# Questions at the Interface: A Small Helical Binder Meets DinB

The target is the damage-inducible protein DinB, from Bacteria. Every structure and every outcome below comes from a prediction model; no assay has measured any of it.

Target sequence: MKEQILETWYINNRVNLMLLDAISDKGFECTLSKRGGRNVALQFAHMHLVRLYRIENYAKDLVKDQTRIDKEKKVTRDLLKKCLNESADAMAEFIGSGIDNEGKIKGFKRGVIPMLGYLISHEAHHRGSILLTLKTCGHPMPKEVRYGIWEWNRI

Starting binder: QFLENPSPEILEAAANARRMAEDEGFLYGDDDELDFEEALEEIVSSASSVEDFLDRAFPYLAQ

A model of the two together, with the target as the first chain:
Amino acid sequence: MKEQILETWYINNRVNLMLLDAISDKGFECTLSKRGGRNVALQFAHMHLVRLYRIENYAKDLVKDQTRIDKEKKVTRDLLKKCLNESADAMAEFIGSGIDNEGKIKGFKRGVIPMLGYLISHEAHHRGSILLTLKTCGHPMPKEVRYGIWEWNRI
Amino acid sequence: QFLENPSPEILEAAANARRMAEDEGFLYGDDDELDFEEALEEIVSSASSVEDFLDRAFPYLAQ
Repeated sequence: MKEQILETWYINNRVNLMLLDAISDKGFECTLSKRGGRNVALQFAHMHLVRLYRIENYAKDLVKDQTRIDKEKKVTRDLLKKCLNESADAMAEFIGSGIDNEGKIKGFKRGVIPMLGYLISHEAHHRGSILLTLKTCGHPMPKEVRYGIWEWNRI
Repeated sequence: QFLENPSPEILEAAANARRMAEDEGFLYGDDDELDFEEALEEIVSSASSVEDFLDRAFPYLAQ
């Protein structure tokens, strides 16, 4: 059971990596915000930073060496992949500690499984925004990617 | 008169939340920033614990 729960988290992270590999440099700059909101690159950065925020307040040592993203510098595909892989590992360790503690985890009263669902839902929410942004700005994802991210038996 | 001072732990949690917002910005920009600053000010002054602070602040950071 623990292996399946952790694999569920890692499948979610690989969905992000599939998108990162397919998005063009121009796609990363796309935004629908009129007033300084996030572009596509910063939406991925946000996912990474929310992972760190969730852990930092309860298990600070797990994230002490994590890479921080500075929105004032160019946020590249390689930086996003590095960051998301690093924070995915930290979150897997945090989730694993909750599974080993009878499903109880600090910072989420309903337990580790509802927290996993919350985290995946949060990132899927932003992936939905990213895909719509890309389409609206004229840089839609190819068909193979748009459907491939749903193939959780193969990812 | 100490009733007007949030605990050091709540102040640290608030500082961490501000740092996160500064690092990543906001999905919709200035509108989200205004909502965040108003909410944070209220939550810092009224939170009963660090846990209460984090539960109430997170929706504004999750955007």

How does this 63-residue binder sit? Two of its helices do the work. On helix 1, the binder's Glu12 and Arg19 form salt bridges with the target's Lys60 and Glu56, and Glu24 forms another with Arg38. At the end of that helix, the backbones of Gly25, Phe26 and Leu27 hydrogen-bond with Arg38. On helix 3, Leu54, Phe58 and Leu61 pack around the target's Tyr53, while the backbone of Ala62 reaches His46, His122 and His126. This design is our first template. Each mutant is compared with the template of the moment, and replaces it only if it is predicted to bind better.

## Aspartate 30 to glutamate, glutamate 51 to aspartate, alanine 57 to threonine

Q: Asp30, in a loop, pairs backbone to backbone with the target's Arg35. On helix 3, Glu51 lightly touches Tyr58 and Gly107, and Ala57 grazes Tyr53. Say whether these three substitutions together raise binding.

A: They do, by prediction, and this mutant becomes the template. Glu30 loses its steady contact, Asp51 gains a hydrogen bond to the target's Tyr58, and Thr57 still only grazes Tyr53. The new polar bond may help, but the three changes can't be separated.

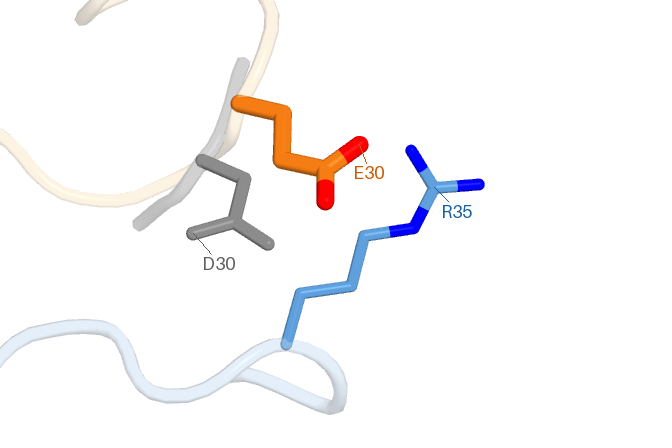
Aspartate 30 to glutamate near the target's Arg35, with the old side chain gray, the new one orange and the target's residues blue. Only one of the repeated predictions is pictured each time, with dashes for its possible hydrogen bonds; some don't hold up in repeat predictions, and the text doesn't count them.

## Arginine 19 to asparagine, aspartate 51 to tyrosine, phenylalanine 58 to leucine

Q: Arg19, on helix 1, now lies near the target's Arg68, a like charge. On helix 3, Asp51 bonds to Tyr58, and Phe58 packs on Val50, Tyr53, Arg54 and Tyr118. Is this mutant a weaker or stronger partner for the target?

A: Weaker, according to the prediction, so the template stays. The model doesn't settle on a trustworthy placement, so new contacts can't be read and the cause stays open.

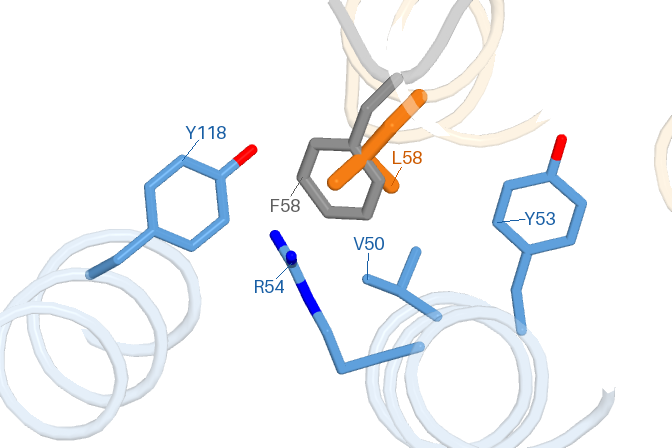
Phenylalanine 58 to leucine, beside the target's Val50, Tyr53, Arg54 and Tyr118.

## Asparagine 16 to arginine, glutamate 24 to tyrosine, proline 59 to asparagine

Q: On helix 1, Asn16 packs on the target's Tyr53 and Glu56 and bonds to Asn57, while Glu24 holds a salt bridge with Arg38, a bond to His46 and packing on Leu49. Pro59, on helix 3, has no steady contact. Do these substitutions make the association less stable?

A: No, it is predicted to become more stable, and this mutant is the new template. The binder shifts. Arg16 forms a salt bridge with the target's Glu56, Tyr24 packs on Leu49, Leu52 and Tyr53 and bonds to Glu56, and Asn59 bonds to Tyr118. Tyrosine's aromatic ring probably suits this partly greasy patch, though credit is shared among the three.

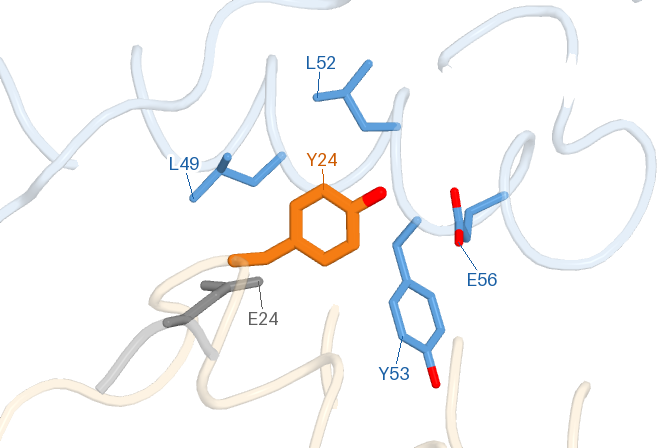
Glutamate 24 to tyrosine, with the target's Leu49, Leu52, Tyr53 and Glu56.

## Alanine 17 to glutamine, aspartate 32 to glutamate, leucine 34 to alanine

Q: Ala17, on helix 1, grazes the target's Tyr53. Asp32, in a loop, and Leu34, on helix 2, have no steady contact. Compare this mutant with the template: which binds more tightly?

A: The template, by prediction, and it stays. Gln17 now packs on and bonds to Tyr53, Glu32 grazes Gly37, and Ala34 still touches nothing steadily. The contacts grow while the predicted outcome worsens, so they don't explain it.

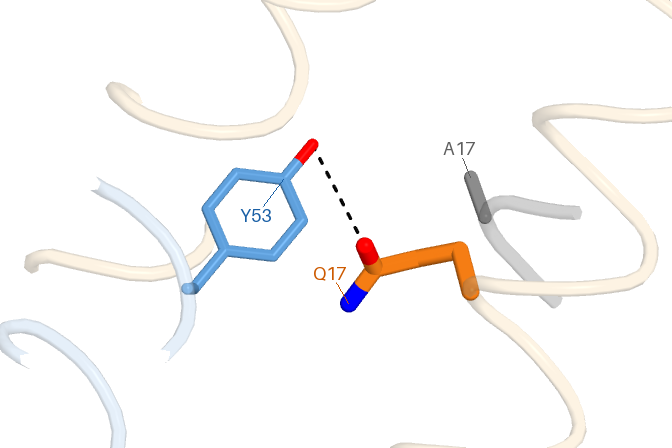
Alanine 17 to glutamine, facing the target's Tyr53.

## Leucine 27 to phenylalanine, leucine 61 to alanine, alanine 62 to glycine

Q: Leu27, on helix 1, makes a backbone bond to the target's Lys71. On helix 3, Leu61 packs on Tyr53, and Ala62 packs on Val50 while its backbone bonds to His46, His122 and His126. Does this mutant bind less well than the template?

A: Yes, far less well in the prediction, and the template stays. The binder shifts: Phe27 only grazes Arg38, Ala61 trades its packing for a backbone bond to His46, and Gly62 keeps only the bond to His126. Losing nonpolar surface on helix 3 is a plausible cost.

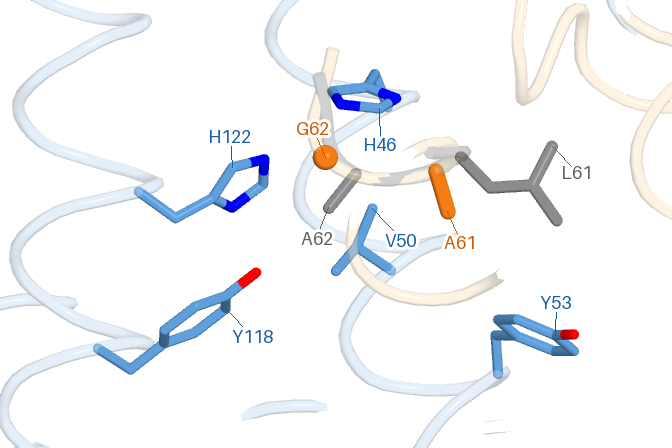
Leucine 61 to alanine and alanine 62 to glycine, near the target's His46, Val50, Tyr53 and His122.

## Phenylalanine 26 to methionine, leucine 54 to serine, alanine 62 to glutamine

Q: Phe26, on helix 1, packs on the target's His46, Leu49, Val50 and Tyr53. On helix 3, Leu54 packs on Tyr58, and Ala62 keeps its histidine bonds and its packing on Val50. I'm tempted to drop this mutant from the panel. Would that mean missing a better binder?

A: No, drop it; binding is predicted to decline, and the template stays. Met26 loses His46, and Ser54 only grazes Tyr58. Gln62 keeps the backbone bonds and adds packing on Tyr118 and His122. Small, polar serine probably covers Tyr58 poorly.

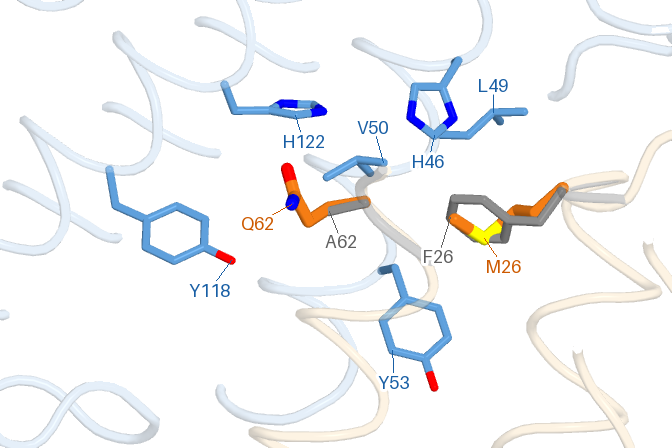
Phenylalanine 26 to methionine and alanine 62 to glutamine, near the target's His46, Leu49, Tyr53 and Tyr118.

## Alanine 17 to threonine, methionine 20 to glutamine, glutamine 63 to phenylalanine

Q: On helix 1, Ala17 grazes the target's Tyr53 and Met20 packs on Tyr53 and Glu56. Gln63, in the final loop, makes backbone bonds to Arg38 and His46. Say whether this mutant raises binding.

A: It doesn't; predicted binding falls a long way, and the template stays. With no dependable placement, the new contacts are unknown. Swapping greasy methionine for polar glutamine may hurt, but nothing isolates it.

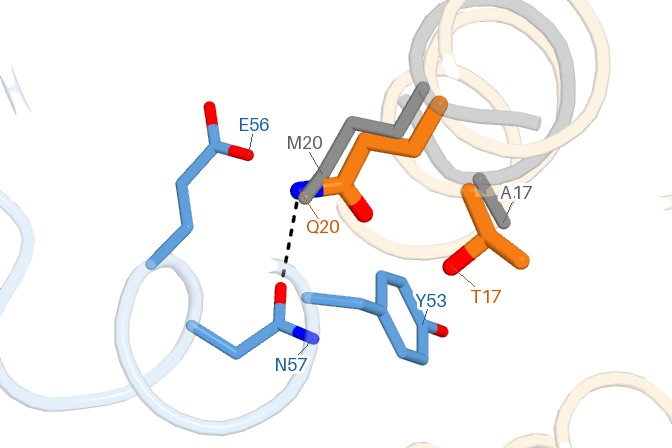
Alanine 17 to threonine and methionine 20 to glutamine, near the target's Tyr53, Glu56 and Asn57.

## Aspartate 23 to glutamate, tyrosine 24 to glutamate, arginine 56 to glutamine

Q: On helix 1, Asp23 makes a backbone bond to the target's Arg68, and Tyr24 packs on Leu49, Leu52 and Tyr53 and bonds to Glu56. Arg56, on helix 3, has no steady contact. Is this mutant a weaker or stronger partner?

A: Weaker, it appears from the model, and the template stays. Glu23 only grazes Ile69. Glu24 gains a salt bridge with Arg68 but packs on Leu49 alone, and Gln56 stays idle. The new charge pair probably doesn't repay the lost aromatic packing.

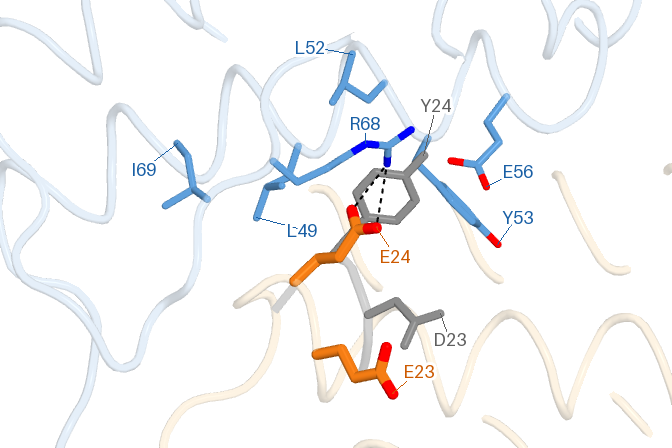
Tyrosine 24 to glutamate and aspartate 23 to glutamate, near the target's Leu49, Tyr53, Glu56 and Arg68.

## Leucine 27 to tyrosine, asparagine 59 to phenylalanine, alanine 62 to glutamine

Q: Leu27 makes its backbone bond to the target's Lys71. On helix 3, Asn59 bonds to Tyr118, and Ala62 holds the three histidines and Val50. Do these substitutions make the association less stable?

A: Yes, less stable, the model predicts, and the template stays. The binder shifts. Tyr27 packs on Gln43 and bonds to Ser129, Phe59 has no steady contact, and Gln62 adds a bond to Tyr118. Meanwhile, Tyr24 loses its bond to Glu56. Losing polar Asn59 may matter, but the causes are mixed.

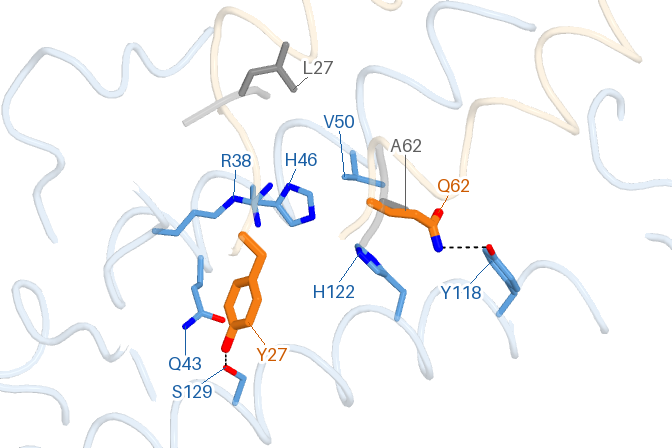
Leucine 27 to tyrosine and alanine 62 to glutamine, near the target's Gln43, His46, Tyr118 and Ser129.

## Alanine 17 to glutamine, leucine 34 to alanine, phenylalanine 58 to glycine

Q: Ala17 grazes the target's Tyr53, and Leu34, on helix 2, touches nothing steadily. Phe58, on helix 3, packs on Val50, Tyr53, Arg54 and Tyr118. Compare this mutant with the template: which binds more tightly?

A: The mutant, by a large predicted margin, and it becomes the template. Gln17 grazes Tyr53 and Asn57, Ala34 stays idle, and Gly58 keeps only light touches. The binder shifts, giving Glu22 and Asp23 backbone bonds to the target's Lys71 and letting Tyr24 pack on Ile69. Removing the bulky ring may allow this closer fit; the first two substitutions also appear in an earlier mutant that fares worse.

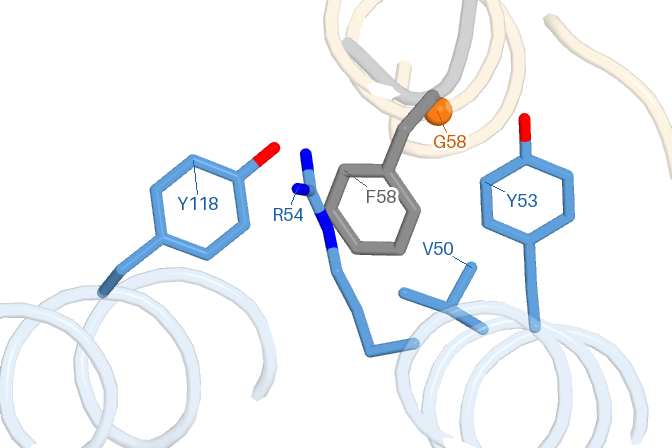
Phenylalanine 58 to glycine, near the target's Val50, Tyr53, Arg54 and Tyr118.

## Phenylalanine 26 to asparagine, leucine 54 to valine, glycine 58 to phenylalanine

Q: In the new template, Phe26 packs on the target's Leu42, Ile69, Asp70 and Lys71. On helix 3, Leu54 packs on Asn57 and Tyr58 with a backbone bond to Tyr53, and Gly58 lightly touches its neighbors. Does this mutant bind less well than the template?

A: Yes, far less well by prediction; the template stays. Asn26 loses all steady contact, Val54 keeps its packing but not its backbone bond, and Phe58 packs on Tyr53 and Tyr118 again. The Lys71 backbone bonds vanish. Polar asparagine is likely a poor stand-in for phenylalanine, and the returning ring may also interfere.

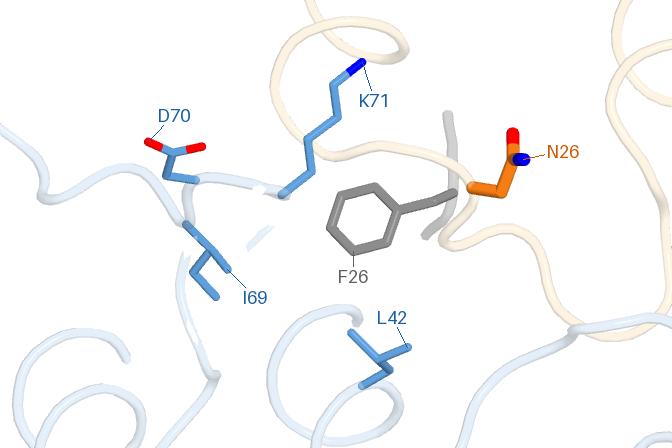
Phenylalanine 26 to asparagine, near the target's Leu42, Ile69, Asp70 and Lys71.

## Leucine 27 to valine, leucine 54 to histidine, aspartate 55 to proline

Q: Leu27 now packs on the target's Leu42, Ala45 and Leu49, with backbone bonds to Arg38 and His46. Leu54 packs on Asn57 and Tyr58, and Asp55, also on helix 3, forms a salt bridge with Arg54. Would dropping this mutant mean missing a better binder?

A: No, drop it; predicted binding declines sharply, and the template stays. No placement is reliable enough to read. Proline can't carry aspartate's charge and tends to disrupt helices, a likely but unisolated problem.

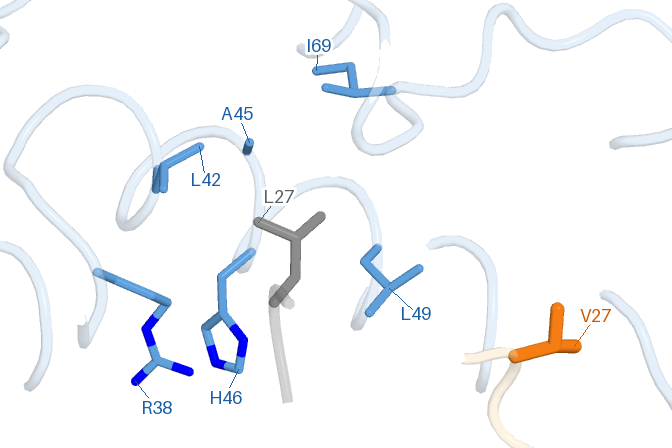
Leucine 27 to valine, near the target's Leu42, Ala45, His46 and Leu49.

## Glutamine 17 to tyrosine, tyrosine 24 to glutamate, leucine 54 to glutamine

Q: Gln17 grazes the target's Tyr53 and Asn57. Tyr24 packs on Leu49, Arg68, Ile69 and Asp70, and Leu54 holds Asn57 and Tyr58. Say whether this mutant raises binding.

A: It doesn't; the model predicts a large drop, and the template stays. Tyr17 packs on Tyr53, Glu24 again pairs with Arg68 but keeps only Leu49 as packing, and Gln54 bonds to Tyr53 and Asn57 but leaves Tyr58. Phe26 also loses Leu42, Ile69 and Asp70. New polar bonds apparently don't replace the lost packing.

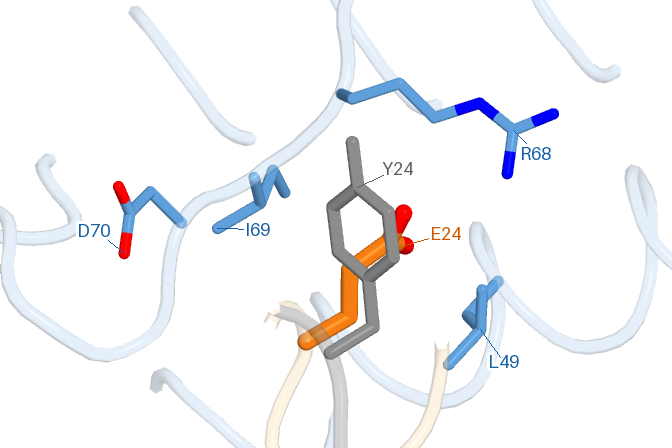
Tyrosine 24 to glutamate, near the target's Leu49, Arg68, Ile69 and Asp70.

## Leucine 54 to isoleucine, asparagine 59 to aspartate, glutamine 63 to methionine

Q: Leu54 packs on the target's Asn57 and Tyr58, Asn59 bonds to Arg54 and Tyr118, and Gln63 makes backbone bonds to Arg38 and His46. Is this mutant a weaker or stronger partner?

A: Much weaker, on the model's account, and the template stays. The placement is too uncertain to show why, even though isoleucine is as greasy as leucine.

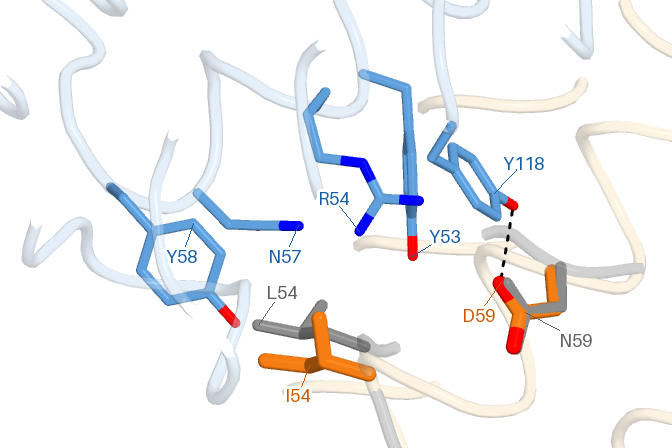
Leucine 54 to isoleucine and asparagine 59 to aspartate, near the target's Arg54, Asn57, Tyr58 and Tyr118.

## Glycine 29 to tryptophan, threonine 57 to leucine, glycine 58 to leucine

Q: Gly29, in the loop after helix 1, makes a backbone bond to the target's Arg38. On helix 3, Thr57 packs on Tyr53, and Gly58 lightly touches Tyr53, Arg54 and Tyr118. Do these substitutions make the association less stable?

A: Yes, far less stable by prediction, and the template stays. Trp29 packs on Arg38, Leu42, Leu49 and Ile69, and Leu58 on Tyr53, Arg54 and Tyr58, while Leu57 only grazes Tyr53. But the binder shifts, losing the Lys71 backbone bonds and Tyr24's packing on Leu49. The added bulk probably displaces better contacts.

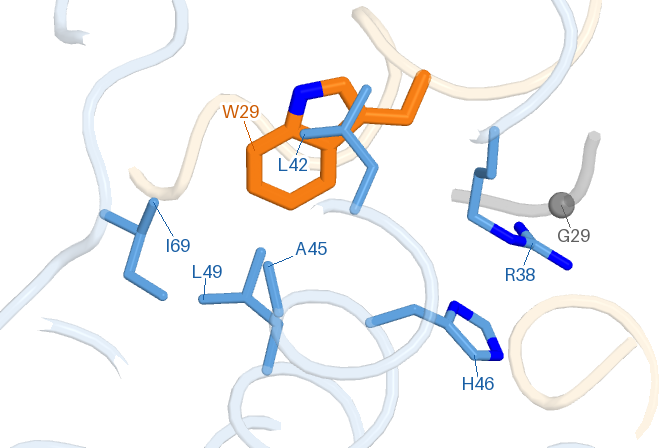
Glycine 29 to tryptophan, near the target's Arg38, Leu42, Leu49 and Ile69.

## Leucine 54 to arginine, leucine 61 to histidine, alanine 62 to arginine

Q: All three sit on helix 3. Leu54 packs on the target's Asn57 and Tyr58, Leu61 packs on Tyr53, and the backbone of Ala62 bonds to His46, His122 and His126. Compare this mutant with the template: which binds more tightly?

A: The template, by a wide predicted margin, and it stays. The model finds no dependable placement. Bringing two large, charged arginines to a largely nonpolar helix face is a likely cost.

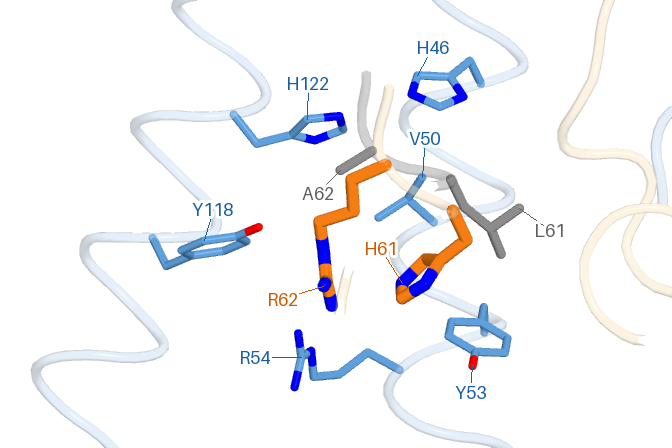
Leucine 61 to histidine and alanine 62 to arginine, near the target's His46, Tyr53, His122 and Arg54.

## What this target wants from a binder

The best design overall is the mutant that brings in Gln17, Ala34 and Gly58, and it is predicted to bind far better than the starting design.

Final binder: QFLENPSPEILEAAARQRRMAEDYGFLYGEDDEADFEEALEEIVSSASSVDDFLDRTGNYLAQ

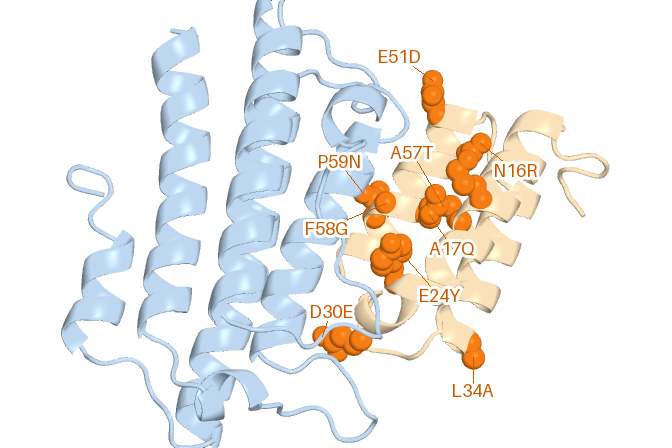
The whole final complex, with the target pale blue, the binder pale orange and the side chains that differ from the start as orange spheres.

What do the predictions favor? At the end of helix 1, they favor an aromatic Tyr24 over the target's Leu49 and the stretch from Arg68 to Asp70; glutamate there sits in a losing mutant twice, despite its salt bridge. They favor Phe26 against Leu42 and Ile69, and Leu27 against Leu42, Ala45 and Leu49. Every replacement tried at 26 and 27 belongs to a mutant that fares worse.

On helix 3, they favor leucine at 54 and 61, beside the target's Tyr58 and Tyr53. Six replacements at 54, polar and greasy alike, all sit in losing mutants. They favor small alanine at 62, where the backbone meets three histidines, polar asparagine at 59, and glycine at 58, where phenylalanine and leucine both accompany losses.

What should a designer avoid? Probably polar or charged side chains in the greasy positions, and bulk where the binder needs to sit close. Added contacts alone are no guarantee. Because substitutions always arrive in threes, each lesson is a lead to test singly, not a settled rule.